A binder at this site on Escherichia coli lysozyme must fit a largely helical surface and its neighboring loops, where hydrophobic side chains lie among charged and polar groups. The problem is to cover the former without stranding the latter. The binder is a 117-residue nanobody. All complexes described here are modeled, and all binding outcomes are predictions drawn from them.

Target: ATKYKVHTDIAGVSTVCEGITGPDVIKGKTYTRSECDALLAKHIQVAKRVVDSKIKVAVPDTFRASMYSFTFNVGGGAYSGSTMLKLTNQGRLREACEQLYRWTYYR

Starting nanobody: QVQLQESGGGLVQPGGSLRLSCAASGFTPSILLRRWYRQAPGEEREFVAFIKTLGGRSNYADSVKGRFTISRDNGKNTLYLQMNSLKPEDTAVYFCVAILVTARTSWGQGTQVTVSS

In silico complex, binder last:
């Protein structure tokens, strides 16, 4: 069975499995595939809950999936305070996508 | 549904280099991160590298760190693995894997890399 050790990334952040960071990551612990799947599912659900709780308008599935991916990568706090979310809730979806595009390309 | 297709495998001498590609198609906005795994004959699948879809963060197994580089094409759904300083122990079928917003995984069919004199 595949075993997953905690690694320190180039920024010094403890990372395990498919890039899981934060307080769930225990230095020195070796994780099983089942534990990694549980952590991944937990972190995906957190991102989805934040996005779903903050969007107040109907949006296409592709747009919503992009917000999940963004939030999974940057965190719920950053999404909740973003211009992207503000524009989304004003129905200005194209402008919200432009915010995501700028984040992706100008970083 | 996301479909993945690997390419770029082959036979190479020790010390040589190969660049693997993984093209993604289907509902690609659902992809959270992508990774490479490999499996040598008679061995379990082994993590090689991952990269997140946004932010470009990546990480590597200790056995390949400094020799392999994972990357992706901006604006395209293609993942790459640049493999330098190849050793016989790198011989394996290499798999591209995508992790989706559903927490499910999508696997490619694999591409054979053989490092032999």
């Amino acid at each position: 069975a595949t075993k997953y050790k905690v690694h320190t990334d180039i920024a010094g952040v403890s990372t395990v499995c498919e890039g899981i960071t934060g307080p769930d990551v225990i230095k020195g612990k070796t994780y099983t595939r089942s534990e990694c799947d549980a952590l991944l599912a937990k972190h995906i659900q957190v991102a989805k809950r934040v996005v779903d709780s903050k969007i107040k308008v109907a949006v296409p599935d592709t747009f919503r999936a992009s917000m999940y991916s963004f939030t999974f990568n940057v965190g719920g706090g950053a999404y909740s305070g973003s211009t992207m979310l503000k524009l989304t809730n004003q129905g200005r979806l194209r402008e919200a996508c432009e915010q995501l595009y700028r984040w992706t390309y100008y970083r | 549904q996301v479909q993945l297709q690997e390419s770029g495998g082959g036979l190479v001498q020790p010390g040589g280099s190969l660049r693997l590609s993984c093209a993604a198609s289907g509902f690609t906005p659902s992809i959270l991160l992508r990774r490479w795994y490999r499996q040598a004959p008679g061995e379990e699948r082994e993590f090689v590298a991952f990269i997140k879809t946004l932010g470009g963060r990546s990480n590597y197994a200790d056995s390949v760190k400094g020799r392999f580089t994972i990357s992706r094409d901006n604006g395209k759904n293609t993942l790459y693995l640049q493999m330098n300083s190849l050793k016989p122990e790198d011989t394996a079928v290499y798999f591209c894997v995508a992790i989706l917003v559903t927490a499910r995984t999508s696997w490619g069919q694999g591409t054979q890399v053989t490092v032999s004199s």

Numbering is sequential along each chain, not by an antibody scheme. Every change is in the binder, and each mutant is made from and compared with the baseline, the best design so far.

## Mutant 1: P29A/G55S

P29 in CDR1 grazes target T62, A65, S66 and S69, and G55 in CDR2 grazes target W103. The mutant is predicted to bind better and becomes the baseline. A29 keeps light contact with all but S69, S55 brushes target N73, and binder L54 trades target W103 for S69. Altered loop flexibility may help, but neither change can be credited alone.

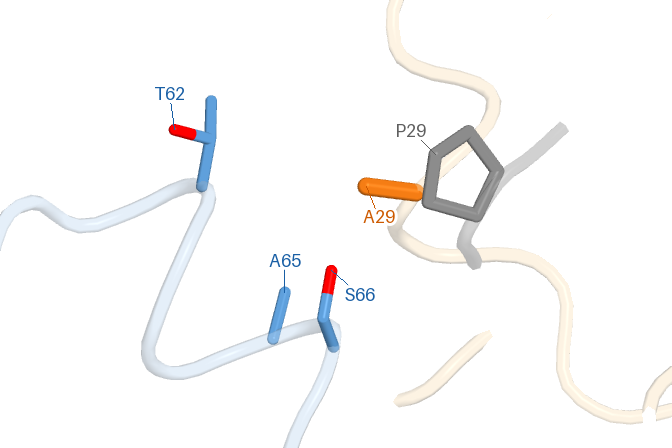
P29A near target T62, A65 and S66, with the old side chain gray, the new one orange and target residues blue. These views use one predicted model apiece and draw its polar contacts as dashes; the text goes by what most predictions agree on, which may be fewer bonds.

## Mutant 2: F27I/L33N

In CDR1, F27 rests against target D61 and T62, and L33 against target E18, L40 and F72. After F27I/L33N, the modeled hold is far looser, and the baseline stays. No reliable pose emerges. Losing an aromatic ring or placing an amide beside hydrophobic residues could each be responsible.

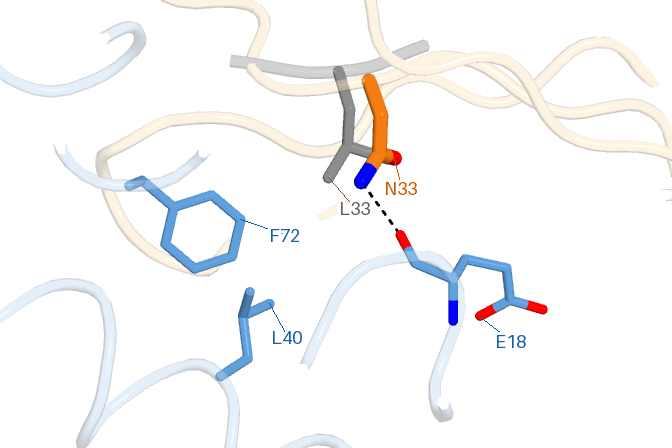
L33N with target E18, L40 and F72.

## Mutant 3: L33A

This change shortens the leucine that meets target E18, L40 and F72. Against the baseline, predicted binding is about equivalent, and L33 is retained. A33 has no persistent contact, while binder F50 gains target G19. The leucine's packing therefore appears dispensable.

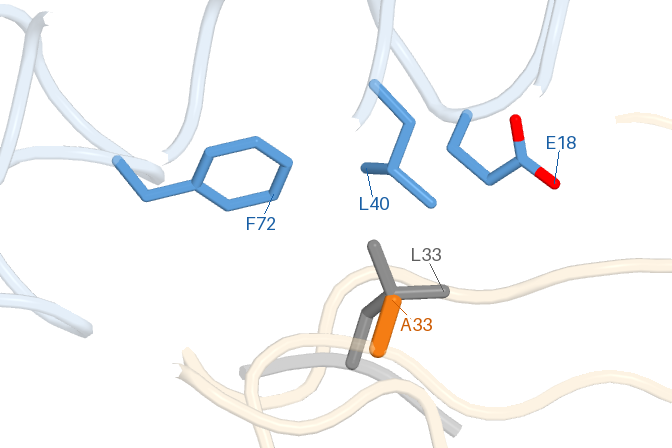
L33A with target E18, L40 and F72.

## Mutant 4: R35Y

R35 in CDR1 forms a salt bridge with target E18, although it also lies near the positive target R33. The mutant is expected to associate less readily and is dropped. Its pose is uncertain, but tyrosine cannot supply the salt bridge, which probably outweighs any relief of repulsion.

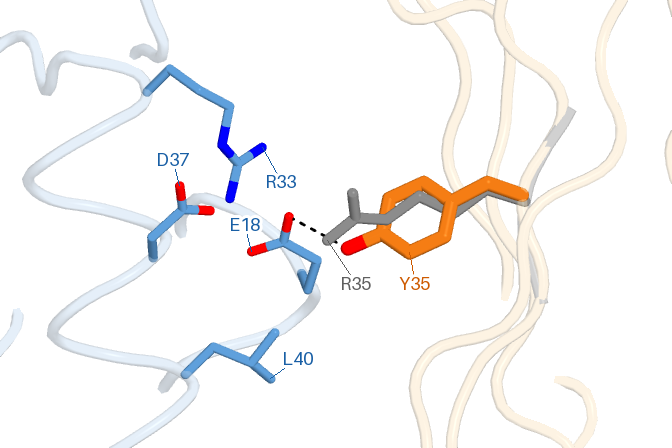
R35Y with target E18, R33, D37 and L40.

## Mutant 5: L32V

L32 in CDR1 lies against target I44 and S69. After L32V, predicted affinity is higher, and the change is carried forward. V32 keeps both partners and adds target F72. The shorter, branched side chain may let the loop settle more closely while remaining hydrophobic.

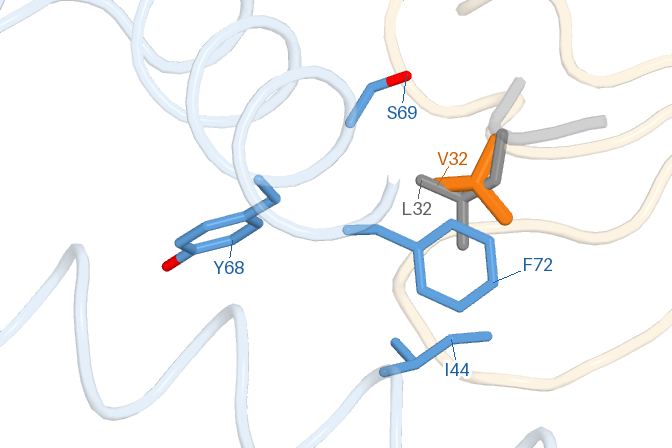
L32V with target I44, Y68, S69 and F72.

## Mutant 6: L33H

L33 now contacts target E18 and L40. The histidine variant is predicted to bind far worse and is discarded. H33 meets target E18 and F72, and binder V32 loses target I44. New polar links, from binder K52 to the target G19 backbone and binder R57 to target D9, do not compensate. Since alanine was tolerated, the likely problem is a bulky polar ring disturbing nearby packing.

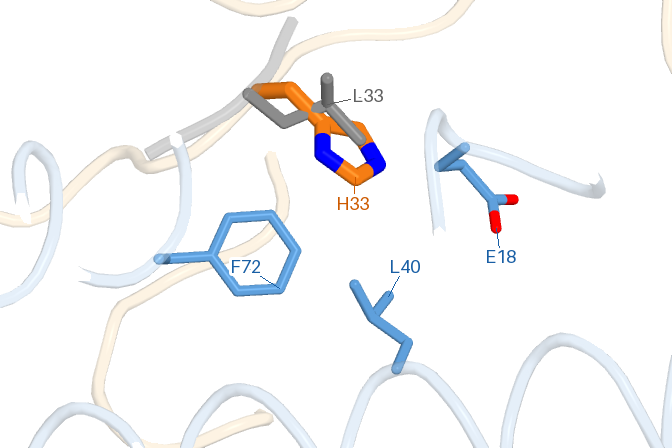
L33H with target E18, L40 and F72.

## Mutant 7: T53K/R57Y

In CDR2, T53 lightly touches target S69, and R57 target D9. After T53K/R57Y, the modeled hold is about as tight as before, so neither change is kept. K53 brushes target N73, while Y57 hydrogen-bonds to target H7 and covers E18 and G19. Binder F50 and K52 gain target C17 and F72, respectively. These additions bring no evident benefit, and the contacts do not show why.

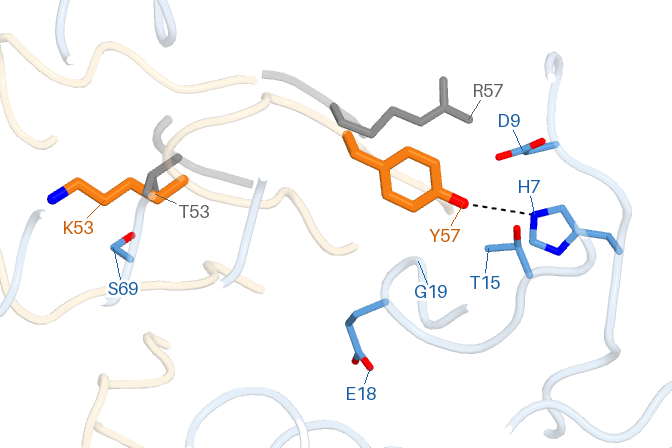
T53K/R57Y with target H7, D9, T15, E18, G19 and S69.

## Mutant 8: K52Q

K52 in CDR2 leans on target N73. Compared with the baseline, K52Q is computed to be roughly equivalent and is not adopted. Q52 only skims target E18, G19 and N73, and binder S55 loses its hydrogen bond to N73. The lysine's charge seems to contribute little.

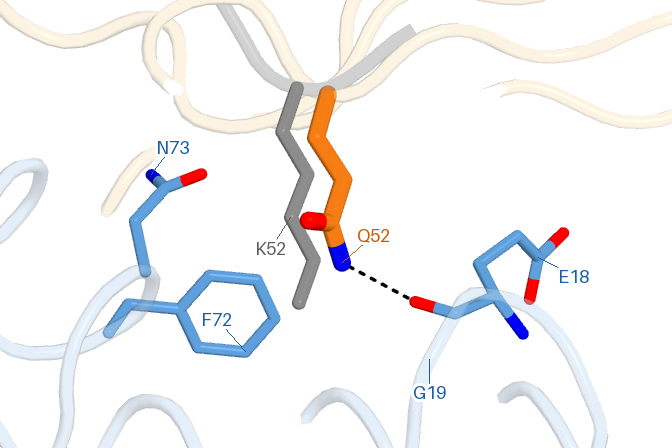
K52Q with target E18, G19, F72 and N73.

## Mutant 9: F27L/F50R/I99M

F27 contacts target T62 and A65, F50 in CDR2 target E18, and I99 in CDR3 target L40. The mutant is expected to associate far less readily and is set aside. It has no dependable pose. Removing both aromatic rings may be costly, as may adding a positive charge near binder R35, but the causes cannot be separated.

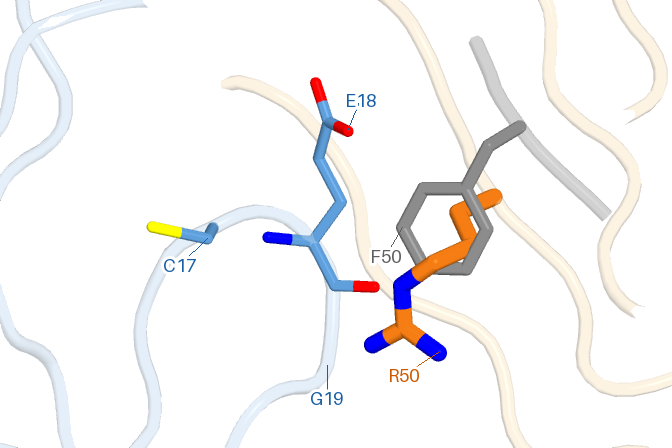
F50R with target C17, E18 and G19.

## Mutant 10: I31L/K52R/I99V

I31 in CDR1 grazes target S69, K52 meets target N73, and I99 meets target L40. Predicted affinity rises, and all three changes enter the baseline. L31 forms a backbone hydrogen bond with S69, and V99 retains L40. R52 hydrogen-bonds to the backbone of target E18, G19 and F72 while resting against the latter two. Binder R57 gains a salt bridge to target D9, though binder V32 loses target I44. Arginine's branched array of donors plausibly helps, but its effect is not isolated.

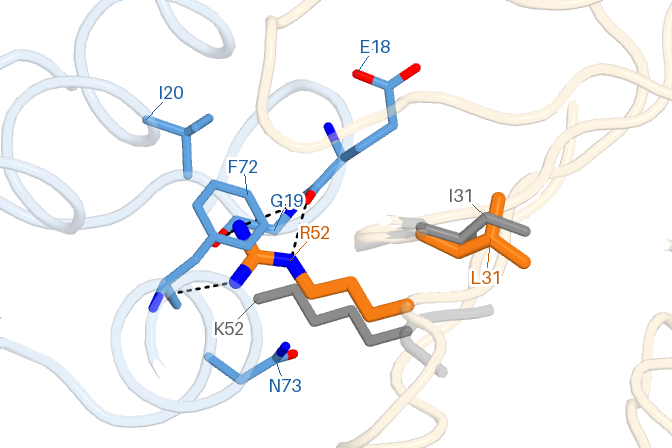
I31L/K52R with target E18, G19, I20, F72 and N73.

## Mutant 11: L54F

L54 in CDR2 sits against target S69, F70 and N73. The phenylalanine variant is predicted to bind about the same, and leucine stays. F54 additionally reaches target L100, W103 and T104, while binder R52 gains target N73 and binder V101 target S69. More nonpolar coverage alone appears insufficient here.

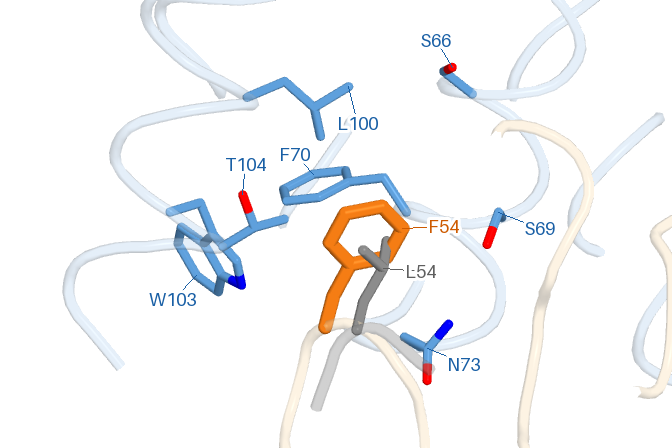
L54F with target S66, S69, F70, N73, L100, W103 and T104.

## Mutant 12: L31I/G56S/N59K

L31 has a backbone hydrogen bond with target S69, while G56 and N59 in CDR2 skim target R107 and H7, respectively. After these changes, the modeled hold is about as tight, and the baseline stands. I31 preserves the bond, S56 finds no lasting partner, K59 brushes target K5 and C17, and binder L54 loses S69. The CDR2 changes are probably too peripheral to matter much.

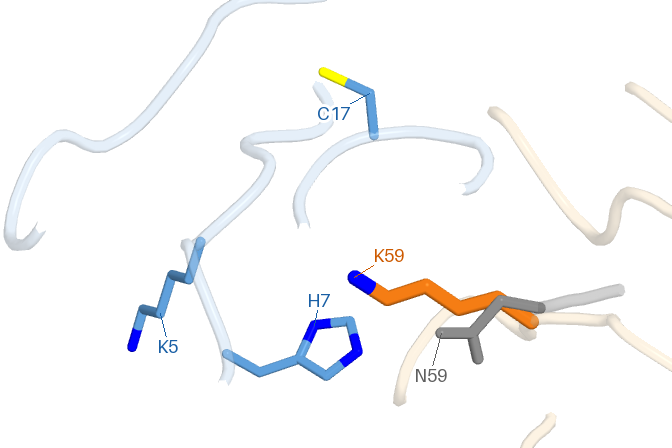
N59K with target K5, H7 and C17.

## Mutant 13: L31I/L54Y

L31 bonds through the backbone with target S69, and L54 contacts target S69, F70 and N73. Against the baseline, predicted binding is stronger, and both changes are kept. I31 retains its bond, while Y54 adds target L100 and a backbone hydrogen bond with N73. Binder V32 and V101 gain backbone bonds with target N73 and K48, respectively, and binder R52 contacts N73, although framework F47 loses target Y4. A polar ring may seat the loops better, but L31I could also contribute.

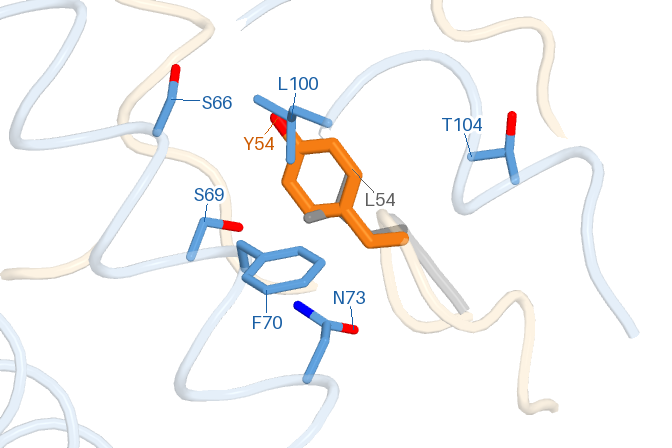
L54Y with target S66, S69, F70, N73, L100 and T104.

## Mutant 14: F50H

F50 lies against target E18. The mutant is expected to associate less readily, so phenylalanine remains. H50 still contacts E18, leaving the loss unexplained by contacts. A smaller, more polar ring may pay to shed water without gaining a bond.

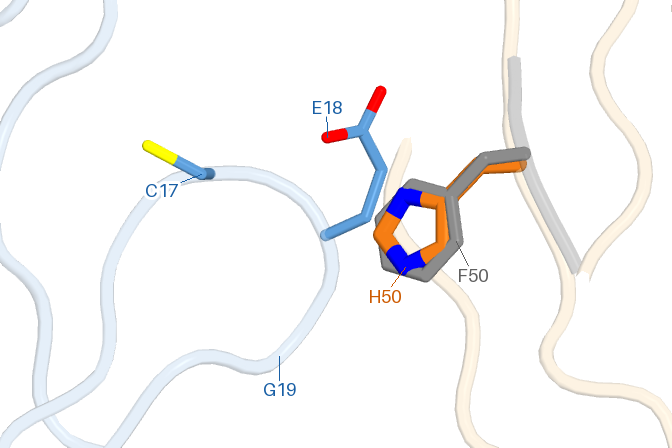
F50H with target C17, E18 and G19.

## Mutant 15: Y54H

Y54 contacts target S69, F70, N73 and L100, with a backbone hydrogen bond to N73. After Y54H, predicted affinity is higher, giving a new baseline. H54 keeps these interactions and hydrogen-bonds to target T104. Binder S55 gains a backbone bond with N73, and framework F47 and N74 contact target Y4 and Y105, respectively. The compact imidazole appears to combine packing with a well-placed polar group.

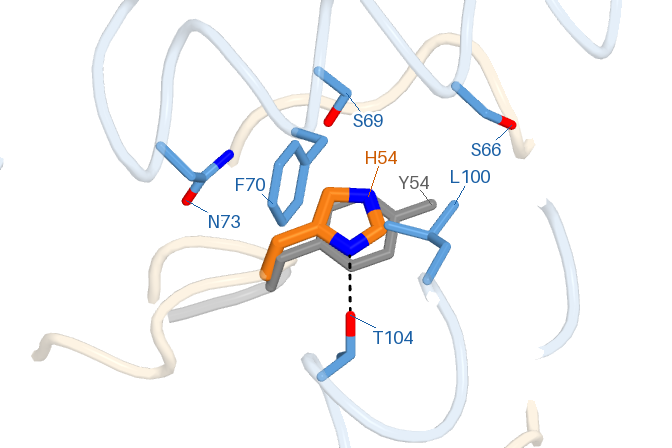
Y54H with target S66, S69, F70, N73, L100 and T104.

## Mutant 16: A29T/R35H

A29 rests against target T62, and R35 forms salt bridges with target E18 and D37, still near R33. The mutant is predicted to bind far worse and is dropped. T29 only grazes target T62, A65, S66 and S69. H35 touches and hydrogen-bonds to E18, but the salt bridges disappear, as do the backbone bonds of binder H54 and S55 with target N73. As with R35Y, lost charge pairing is a likely cause, though A29T may share responsibility.

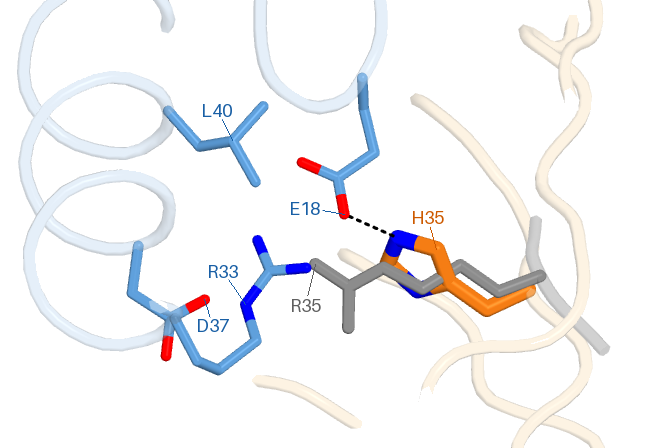
R35H with target E18, R33, D37 and L40.

## Mutant 17: H54F

H54 contacts target S69, F70, N73 and L100 and hydrogen-bonds with N73 and T104. After H54F, the modeled hold is looser, and histidine stays. F54 preserves the packing but loses the hydrogen bonds, and binder V32, T53 and S55 lose their backbone bonds with N73. Histidine's polarity thus seems to support the surrounding network.

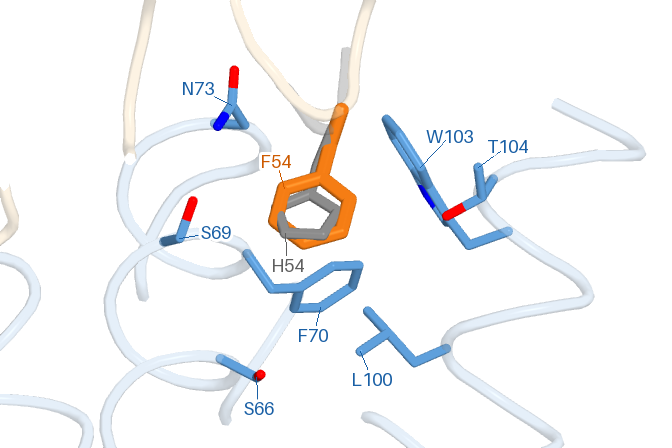
H54F with target S66, S69, F70, N73, L100, W103 and T104.

## The resulting design

The best design is mutant 15, P29A/L32V/K52R/L54H/G55S/I99V relative to the start. Its modeled interface is confident, and its predicted binding is far stronger than the starting nanobody's.

Final nanobody: QVQLQESGGGLVQPGGSLRLSCAASGFTASIVLRRWYRQAPGEEREFVAFIRTHSGRSNYADSVKGRFTISRDNGKNTLYLQMNSLKPEDTAVYFCVAVLVTARTSWGQGTQVTVSS

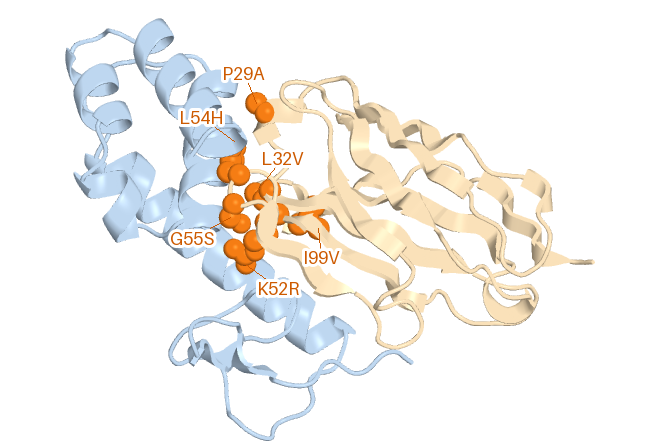
The final complex, with the target pale blue, the binder pale orange and side chains that differ from the start as orange spheres.

## What the target wants

The predictions favor a binder that pairs with the target's acidic residues and hydrogen-bonds around target N73. At binder position 35, they favor arginine, which bridges target E18 and D37. At position 54, they favor histidine, which lies against target F70 and L100 while bonding to T104. Position 32 suits a compact hydrophobe, valine, near target S69 and F72, and position 50 suits phenylalanine over target E18.

Support is less direct for R52, which bonds to the target backbone, and for A29, S55 and V99, since all arrived alongside other changes. F27, against target D61, T62 and A65, is worth retaining, although it was never replaced alone.

The predictions argue against removing the charge at binder position 35, placing histidine at 33 or 50, or using a purely nonpolar side chain at 54. Additional contact alone is not expected to improve binding, and a polar ring appears most useful where it finds a hydrogen-bonding partner without displacing a salt bridge.